Engineer: The target is a microsporidian ribosomal protein eL8/eL30/eS12/Gadd45 domain-containing protein: MAKKNTKETAFEDKLPLAIQTGDVLFGFKECIKSLMNQRCKMIVVSGNFPPLKRKMLEYYAYLNNNVPLYFFNGTNNDLARSCDKFYRVGVLSIIDDGEADLIPAEAA

The starting nanobody, numbered sequentially, is: QVQLVESGGGLVQAGGSLRLSCAASGYTSSIRIMGWFRQAPGKEREGVAAMDAGDGSALYADSVKGRFTISRDKGKNTVYLQMDSLKPEDTATYYCAAEVLSRGGITSRQWGQGTQVTVSS

The predicted pose of the binder on its target:
Amino acid sequence: MAKKNTKETAFEDKLPLAIQTGDVLFGFKECIKSLMNQRCKMIVVSGNFPPLKRKMLEYYAYLNNNVPLYFFNGTNNDLARSCDKFYRVGVLSIIDDGEADLIPAEAA
Amino acid sequence: QVQLVESGGGLVQAGGSLRLSCAASGYTSSIRIMGWFRQAPGKEREGVAAMDAGDGSALYADSVKGRFTISRDKGKNTVYLQMDSLKPEDTATYYCAAEVLSRGGITSRQWGQGTQVTVSS
């Protein structure tokens, strides 16, 4: 387990709590749907996510009012670890961050 | 860290044209997307046009395709919206908006103050 670093790893440390206490959707299709129905509050995308799909996510997030994207500095395997998942995670949509306080104040 | 200033709004007859400008200042290298939204009275704010800051590709709302054109100057700090064949339903406050990327890898939205466009019949 990486040691706590309030500046560099704070976001990643909060992902499991958001998943446990909030409402998070996984996968490209679910993320796009959540943006289209205006439920999405934030997108997290892995560094190796396919570029064309990433551009689509950026445009859909742009079209939604105040939906930030986090460009995770790591692969879909690394993001899966941060989510405590046994499967690869390329992209996820945060609907409700629960107790994790992940969503930037300006976006909430 | 990014400030957006719009200009070019006004009153125009149906069928006429207007050109909106949005000048960006500050950490403009952090801009990923820049474009335009509009909000008519009693309606929700909607996207009109967007331009990728890197490759200049553009996306338009269906309601304005063929009539509106987004462009930018060579410096990439000013974005324009050329609005042709204007209709009364185009009447709205037009907002410049940018998605900017912070060092933490999270984007945020920056808004201009808005400029009024009124199209009379």
């Amino acid at each position: 387990m990486a040691k706590k670093n309030t500046k560099e790893t704070a976001f990643e440390d909060k992902l499991p709590l958001a998943i446990q206490t909030g409402d998070v959707l996984f996968g490209f299709k679910e993320c796009i749907k959540s943006l289209m129905n205006q439920r999405c509050k934030m997108i997290v995308v892995s560094g190796n996510f396919p570029p064309l799909k990433r551009k689509m996510l950026e445009y859909y997030a742009y079209l939604n009012n105040n939906v930030p994207l986090y460009f995770f500095n790591g692969t879909n395997n690394d993001l899966a670890r941060s989510c405590d998942k046994f499967y690869r995670v390329g992209v996820l949509s945060i609907i409700d961050d629960g107790e994790a306080d992940l969503i930037p104040a300006e976006a909430a | 860290q990014v400030q957006l200033v719009e200009s070019g709004g006004g009153l125009v007859q149906a069928g006429g044209s207007l050109r909106l400008s949005c000048a960006a200042s500050g950490y403009t290298s952090s801009i990923r997307i820049m474009g335009w939204f509009r909000q008519a009275p009693g309606k929700e704010r909607e996207g009109v046009a967007a331009m990728d800051a890197g490759d200049g590709s553009a996306l338009y709302a269906d309601s304005v395709k063929g009539r509106f054109t987004i462009s930018r100057d060579k410096g990439k700090n000013t974005v324009y919206l050329q609005m042709d064949s204007l209709k009364p339903e185009d009447t709205a406050t037009y907002y410049c908006a940018a998605e900017v990327l912070s060092r933490g890898g999270i984007t945020s939205r920056q808004w201009g103050q808005g400029t009024q466009v009124t199209v009379s019949s």

Analyst: All structures and outcomes here are computed predictions, not measurements.

Engineer: The first round is p.Asp55Ser/p.Ile106Trp. Binder Asp55 forms a salt bridge with target Lys55, and Ile106 in CDR3 rests against target Met42 and Tyr70. What happens?

Analyst: Predicted affinity is lower, so the starting design remains the parent sequence, which only an improvement replaces. Trp106 adds target Lys7 and Pro104, while Ser55 hydrogen-bonds to target Lys55. Losing the charge pair may outweigh the extra packing.

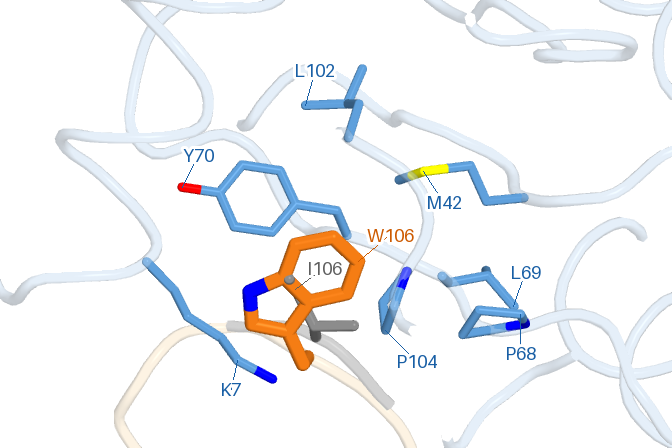
The p.Ile106Trp site, old side chain gray and new orange, with target residues including Met42, Tyr70 and Pro104 in blue. Only one of the repeated predictions is pictured each time, with dashes for its possible hydrogen bonds; the text follows the consensus of the predictions, so the two can differ.

Engineer: What about p.Thr28Ile/p.Glu99Thr? Thr28 in CDR1 has no stable contact, and Glu99 in CDR3 leans on target Tyr62.

Analyst: Predicted affinity is higher, and both mutations carry forward. Ile28 stays unengaged and Thr99 only grazes Tyr62, so the contacts don't explain the gain.

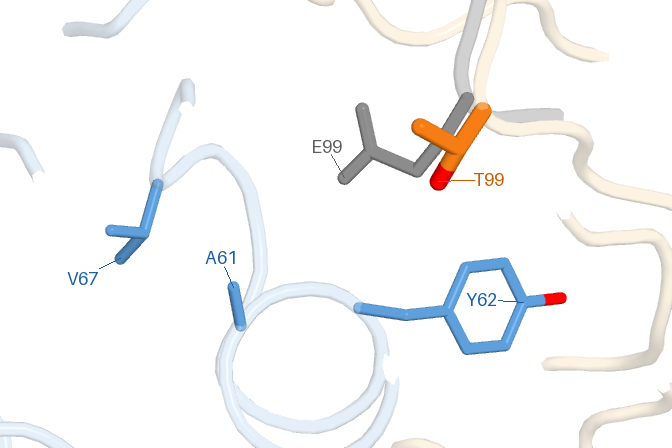
The p.Glu99Thr site beside target Ala61, Tyr62 and Val67.

Engineer: In CDR1, Ile33 touches target Glu58, Tyr59 and Tyr62, and Gly35's backbone hydrogen-bonds to that same Tyr62. How does p.Ile33Val/p.Gly35Ile fare?

Analyst: Predicted affinity is far lower, and no reliable binding arrangement emerges. A side chain at 35 might crowd Tyr62, though either mutation could be responsible.

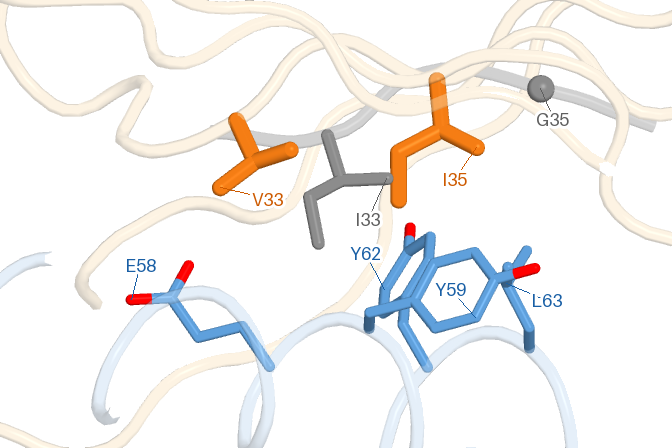
Mutations p.Ile33Val/p.Gly35Ile with target Glu58, Tyr59, Tyr62 and Leu63.

Engineer: And p.Ile33Asn/p.Ile106Val, changing the isoleucines that meet that target helix and the Met42/Tyr70 patch?

Analyst: This gives much lower predicted affinity. Val106 keeps both partners, but Asn33 retains only target Tyr62. Reduced hydrophobic coverage across the two sites may be the cost.

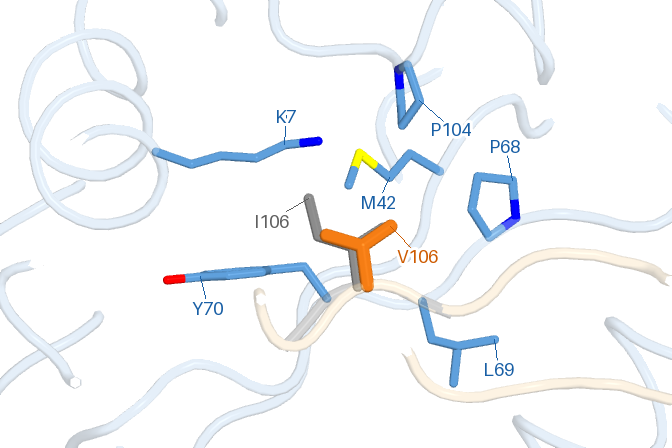
The p.Ile106Val site near target Met42, Tyr70 and Pro104.

Engineer: Take p.Gly104Ser/p.Arg109Ala in CDR3. Gly104 skims target Tyr70, while Arg109 lies against target Tyr62 and hydrogen-bonds to its backbone.

Analyst: Predicted affinity is higher, making this the parent sequence. Ser104 remains peripheral, Ala109 touches target Asn66, and binder Thr99 gains a hydrogen bond to Asn66. A small residue at 109 may let the loop settle there.

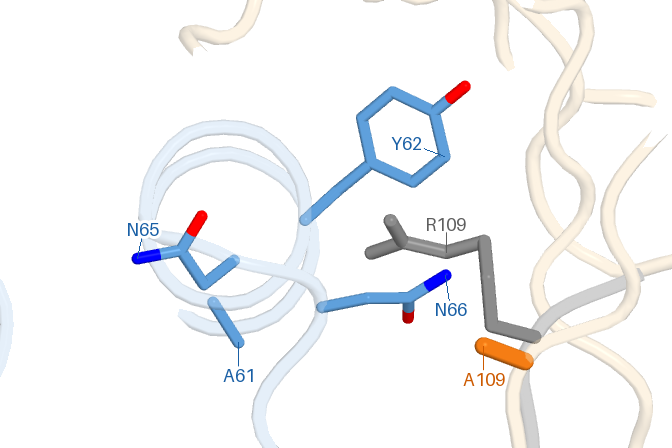
The p.Arg109Ala site with target Tyr62, Asn65 and Asn66.

Engineer: What does p.Leu101Phe/p.Thr107Glu do? Both original CDR3 residues contact target Phe71, and Thr107 bonds to target Leu69's backbone through its own backbone and hydroxyl.

Analyst: It leaves predicted affinity far lower, without a dependable pose. Glutamate lacks that hydroxyl and phenylalanine adds bulk, so either could disturb pairing with the target strand.

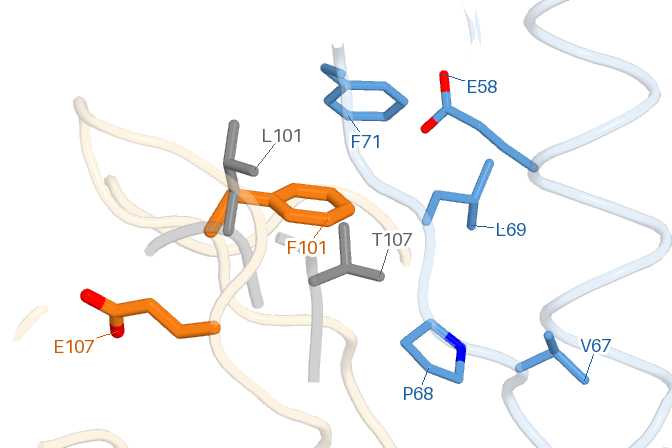
Mutations p.Leu101Phe/p.Thr107Glu overlaid on the earlier pose, near target Leu69 and Phe71.

Engineer: Consider p.Met34Ile/p.Asp52Ser. Met34 in CDR1 brushes target Tyr62, and Asp52 in CDR2 sits against target Lys55.

Analyst: Predicted affinity is about the same, so the parent sequence stands. Ile34 still brushes Tyr62, and Ser52 hardly reaches target Lys55 and Tyr59. Neither original side chain appears essential.

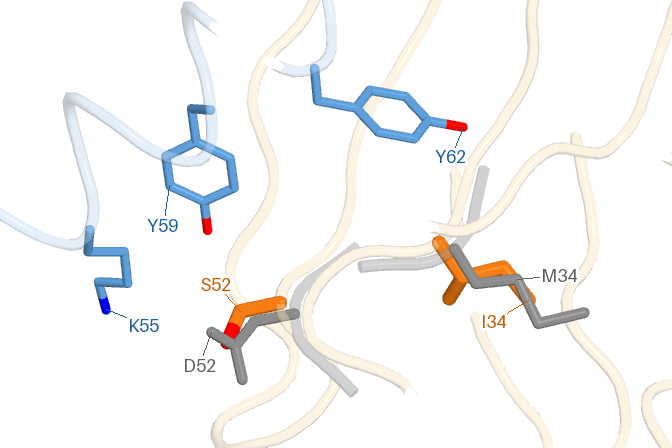
Mutations p.Met34Ile/p.Asp52Ser beside target Lys55, Tyr59 and Tyr62.

Engineer: How about p.Ser29Gly/p.Arg103Pro, at CDR1 and CDR3 positions without lasting target contacts?

Analyst: Predicted affinity is essentially unchanged, and neither is kept. The replacements don't engage the target either, which probably explains it.

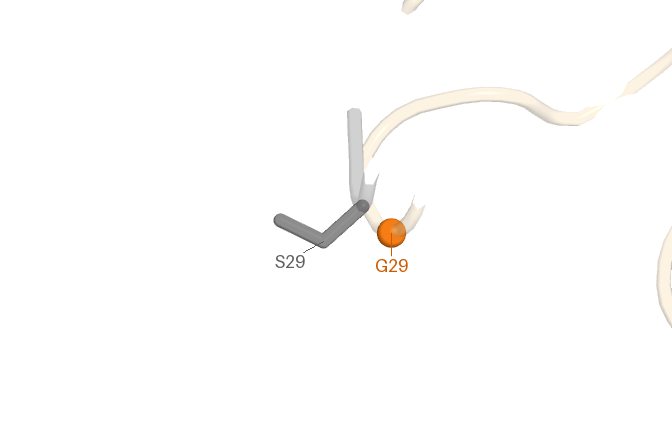
The p.Ser29Gly site, with no target residue close enough to draw.

Engineer: Binder Leu101 meets target Phe71, and Ala109 meets target Asn66. What follows from p.Leu101Val/p.Ala109Leu?

Analyst: Lower predicted affinity. Val101 keeps Phe71 and Leu109 adds target Tyr62, but binder Thr99 loses its bond to Asn66, and framework Phe37 leaves target Asn65. Bulk at 109 may displace neighboring contacts.

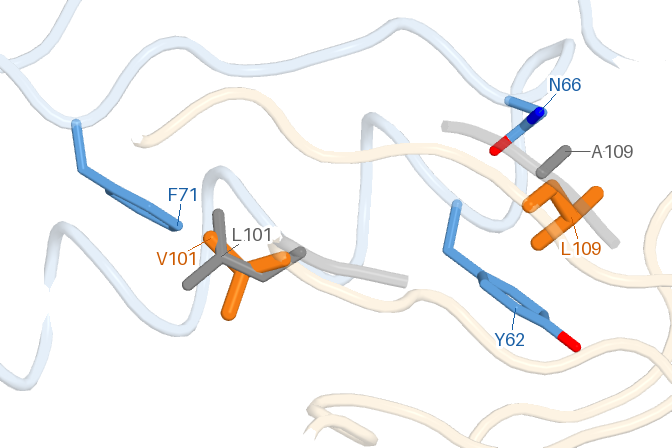
Mutations p.Leu101Val/p.Ala109Leu with target Tyr62, Asn66 and Phe71.

Engineer: Next is p.Ile33Thr/p.Ile106Met. Ile33 covers target Glu58, Tyr59 and Tyr62, and Ile106 covers target Met42 and Tyr70.

Analyst: Predicted affinity stays roughly level, so the parent sequence remains. Thr33 holds only Tyr62, while Met106 adds target Phe11 and Pro104. Wider packing at 106 may offset the loss at 33, which valine earlier could not.

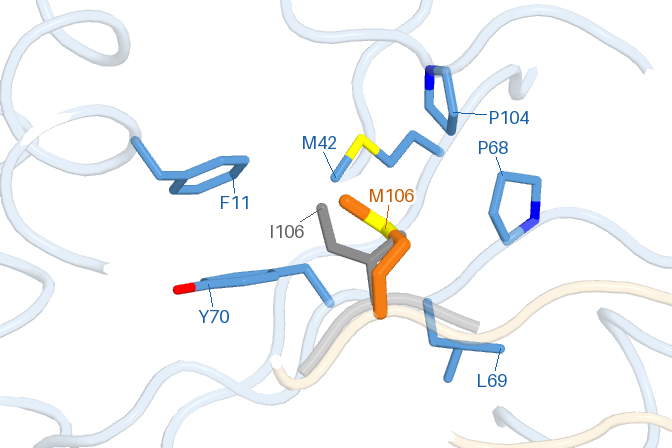
The p.Ile106Met site among target Phe11, Met42, Tyr70 and Pro104.

Engineer: And p.Gly35Ser/p.Ser104Lys? Gly35 has its backbone bond to target Tyr62, and Ser104 just reaches target Tyr70.

Analyst: Predicted affinity is much lower, and the binder's placement is uncertain. Even serine may be too large beside Tyr62, although the lysine could also be responsible.

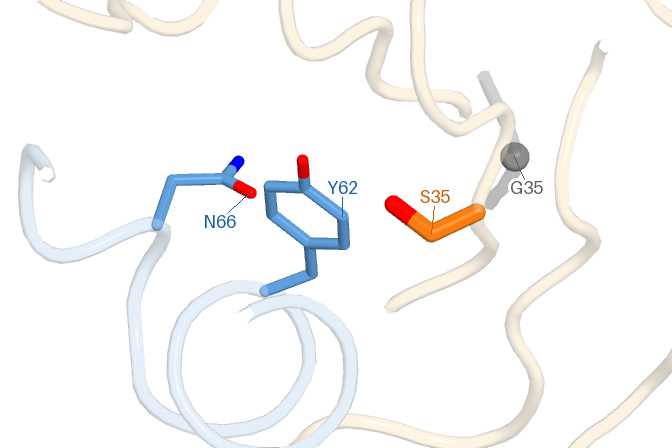
The p.Gly35Ser site near target Tyr62 and Asn66.

Engineer: What of p.Ser104Gly/p.Ala109Lys, where Ser104 grazes target Tyr70 and Ala109 rests on target Asn66?

Analyst: The pair has far lower predicted affinity. Lys109 touches target Asn65 and Asn66 and bonds to Asn65's backbone, while binder Phe37 loses Asn65. A long side chain at 109 may intrude, but the contacts hardly explain so large a drop.

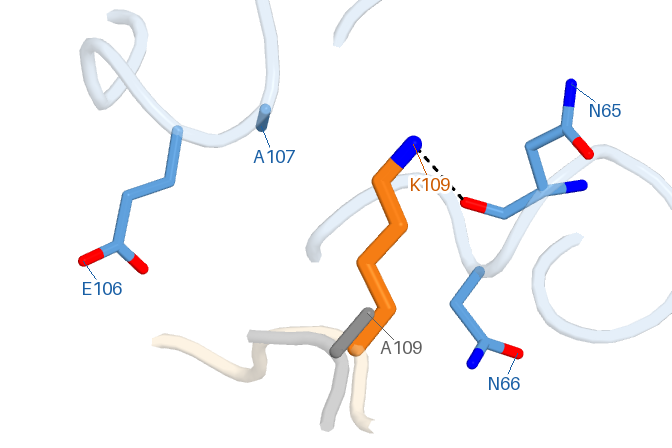
The p.Ala109Lys site beside target Asn65, Asn66 and Glu106.

Engineer: Now p.Arg32Glu/p.Thr107Ser. Arg32 in CDR1 forms a salt bridge with target Glu58, near target Arg54. Thr107 bonds to target Leu69, and both touch target Phe71.

Analyst: Predicted affinity comes out far lower, with no trustworthy pose. Glu32 would plausibly repel Glu58, and serine lacks the methyl group that may help threonine cover Phe71.

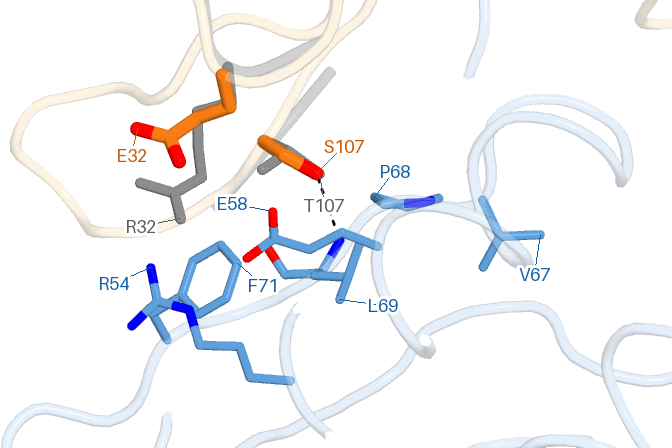
Mutations p.Arg32Glu/p.Thr107Ser with target Arg54, Glu58, Leu69 and Phe71.

Engineer: Binder Ser104 skims target Tyr70, and Gly105 pairs backbone to backbone with target Phe71. How does p.Ser104Gly/p.Gly105Asn do?

Analyst: Its predicted affinity is much lower, and the complex is poorly defined. Earlier parent sequences tolerate Gly104, so suspicion falls on Asn105, which may disrupt a backbone shape suited to glycine.

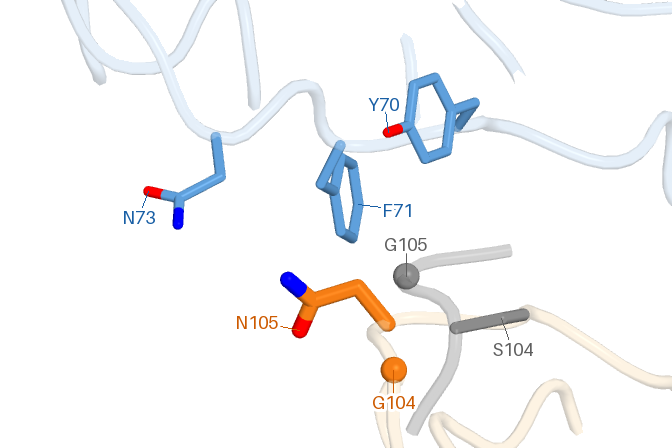
Mutations p.Ser104Gly/p.Gly105Asn overlaid on the earlier pose, near target Tyr70, Phe71 and Asn73.

Engineer: What about p.Ser57Gly/p.Ala97Asn? Ser57 in CDR2 hydrogen-bonds to target Lys55 and Tyr59. Ala97 in CDR3 meets target Tyr62 through packing and a backbone bond.

Analyst: Predicted affinity is higher, and both join the parent sequence. Gly57 keeps just a backbone bond to Tyr59. Asn97 preserves the Tyr62 contacts and adds a hydrogen bond to target Asn66, a plausible benefit, though neither mutation is tested alone.

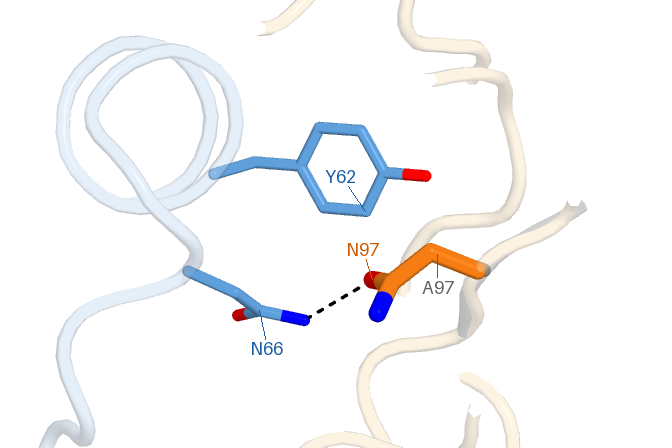
The p.Ala97Asn site with target Tyr62 and Asn66.

Engineer: And p.Thr107Trp/p.Ala109Lys? Thr107 holds target Leu69 and Phe71, while Ala109 touches target Asn66.

Analyst: Predicted affinity is far lower, with no convincing docked structure. Tryptophan removes the strand-binding hydroxyl, and both replacements may be too bulky.

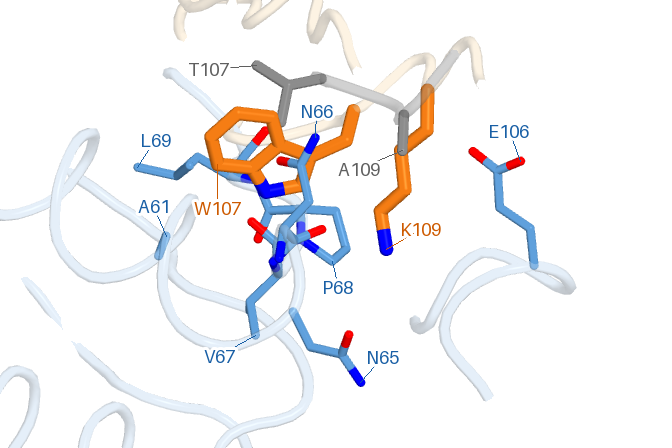
Mutations p.Thr107Trp/p.Ala109Lys overlaid on the earlier pose, near target Asn65, Asn66 and Leu69.

Engineer: Which design is best overall?

Analyst: The one carrying p.Thr28Ile/p.Ser57Gly/p.Ala97Asn/p.Glu99Thr/p.Gly104Ser/p.Arg109Ala, with far higher predicted affinity than the start: QVQLVESGGGLVQAGGSLRLSCAASGYISSIRIMGWFRQAPGKEREGVAAMDAGDGGALYADSVKGRFTISRDKGKNTVYLQMDSLKPEDTATYYCNATVLSRSGITSAQWGQGTQVTVSS

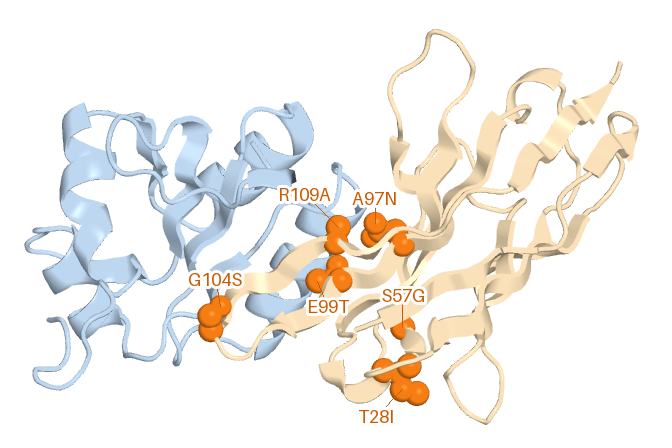
The final complex, target pale blue and binder pale orange, with side chains that differ from the start as orange spheres.

Engineer: What does this target want from a binder?

Analyst: The predictions favor a close fit around the target helix bearing Tyr59 and Tyr62, using hydrophobic binder Ile33, Phe37, Ala50 and Leu59, with glycine at 35. Binder Arg32 and Asp55 complement the charges of target Glu58 and Lys55.

Along the target strand from Leu69 to Phe71, they favor backbone pairing through binder Gly105 and Thr107, with hydrophobic side chains at 101 and 106. Target Asn66 suits compact, neutral partners: Asn97 and Thr99 for hydrogen bonds, and Ala109 for packing.

They disfavor designs that replace binder Gly35, Gly105 or Thr107, reverse the charge at 32, or enlarge 109. Because every round pairs two mutations, each single-position preference remains an inference.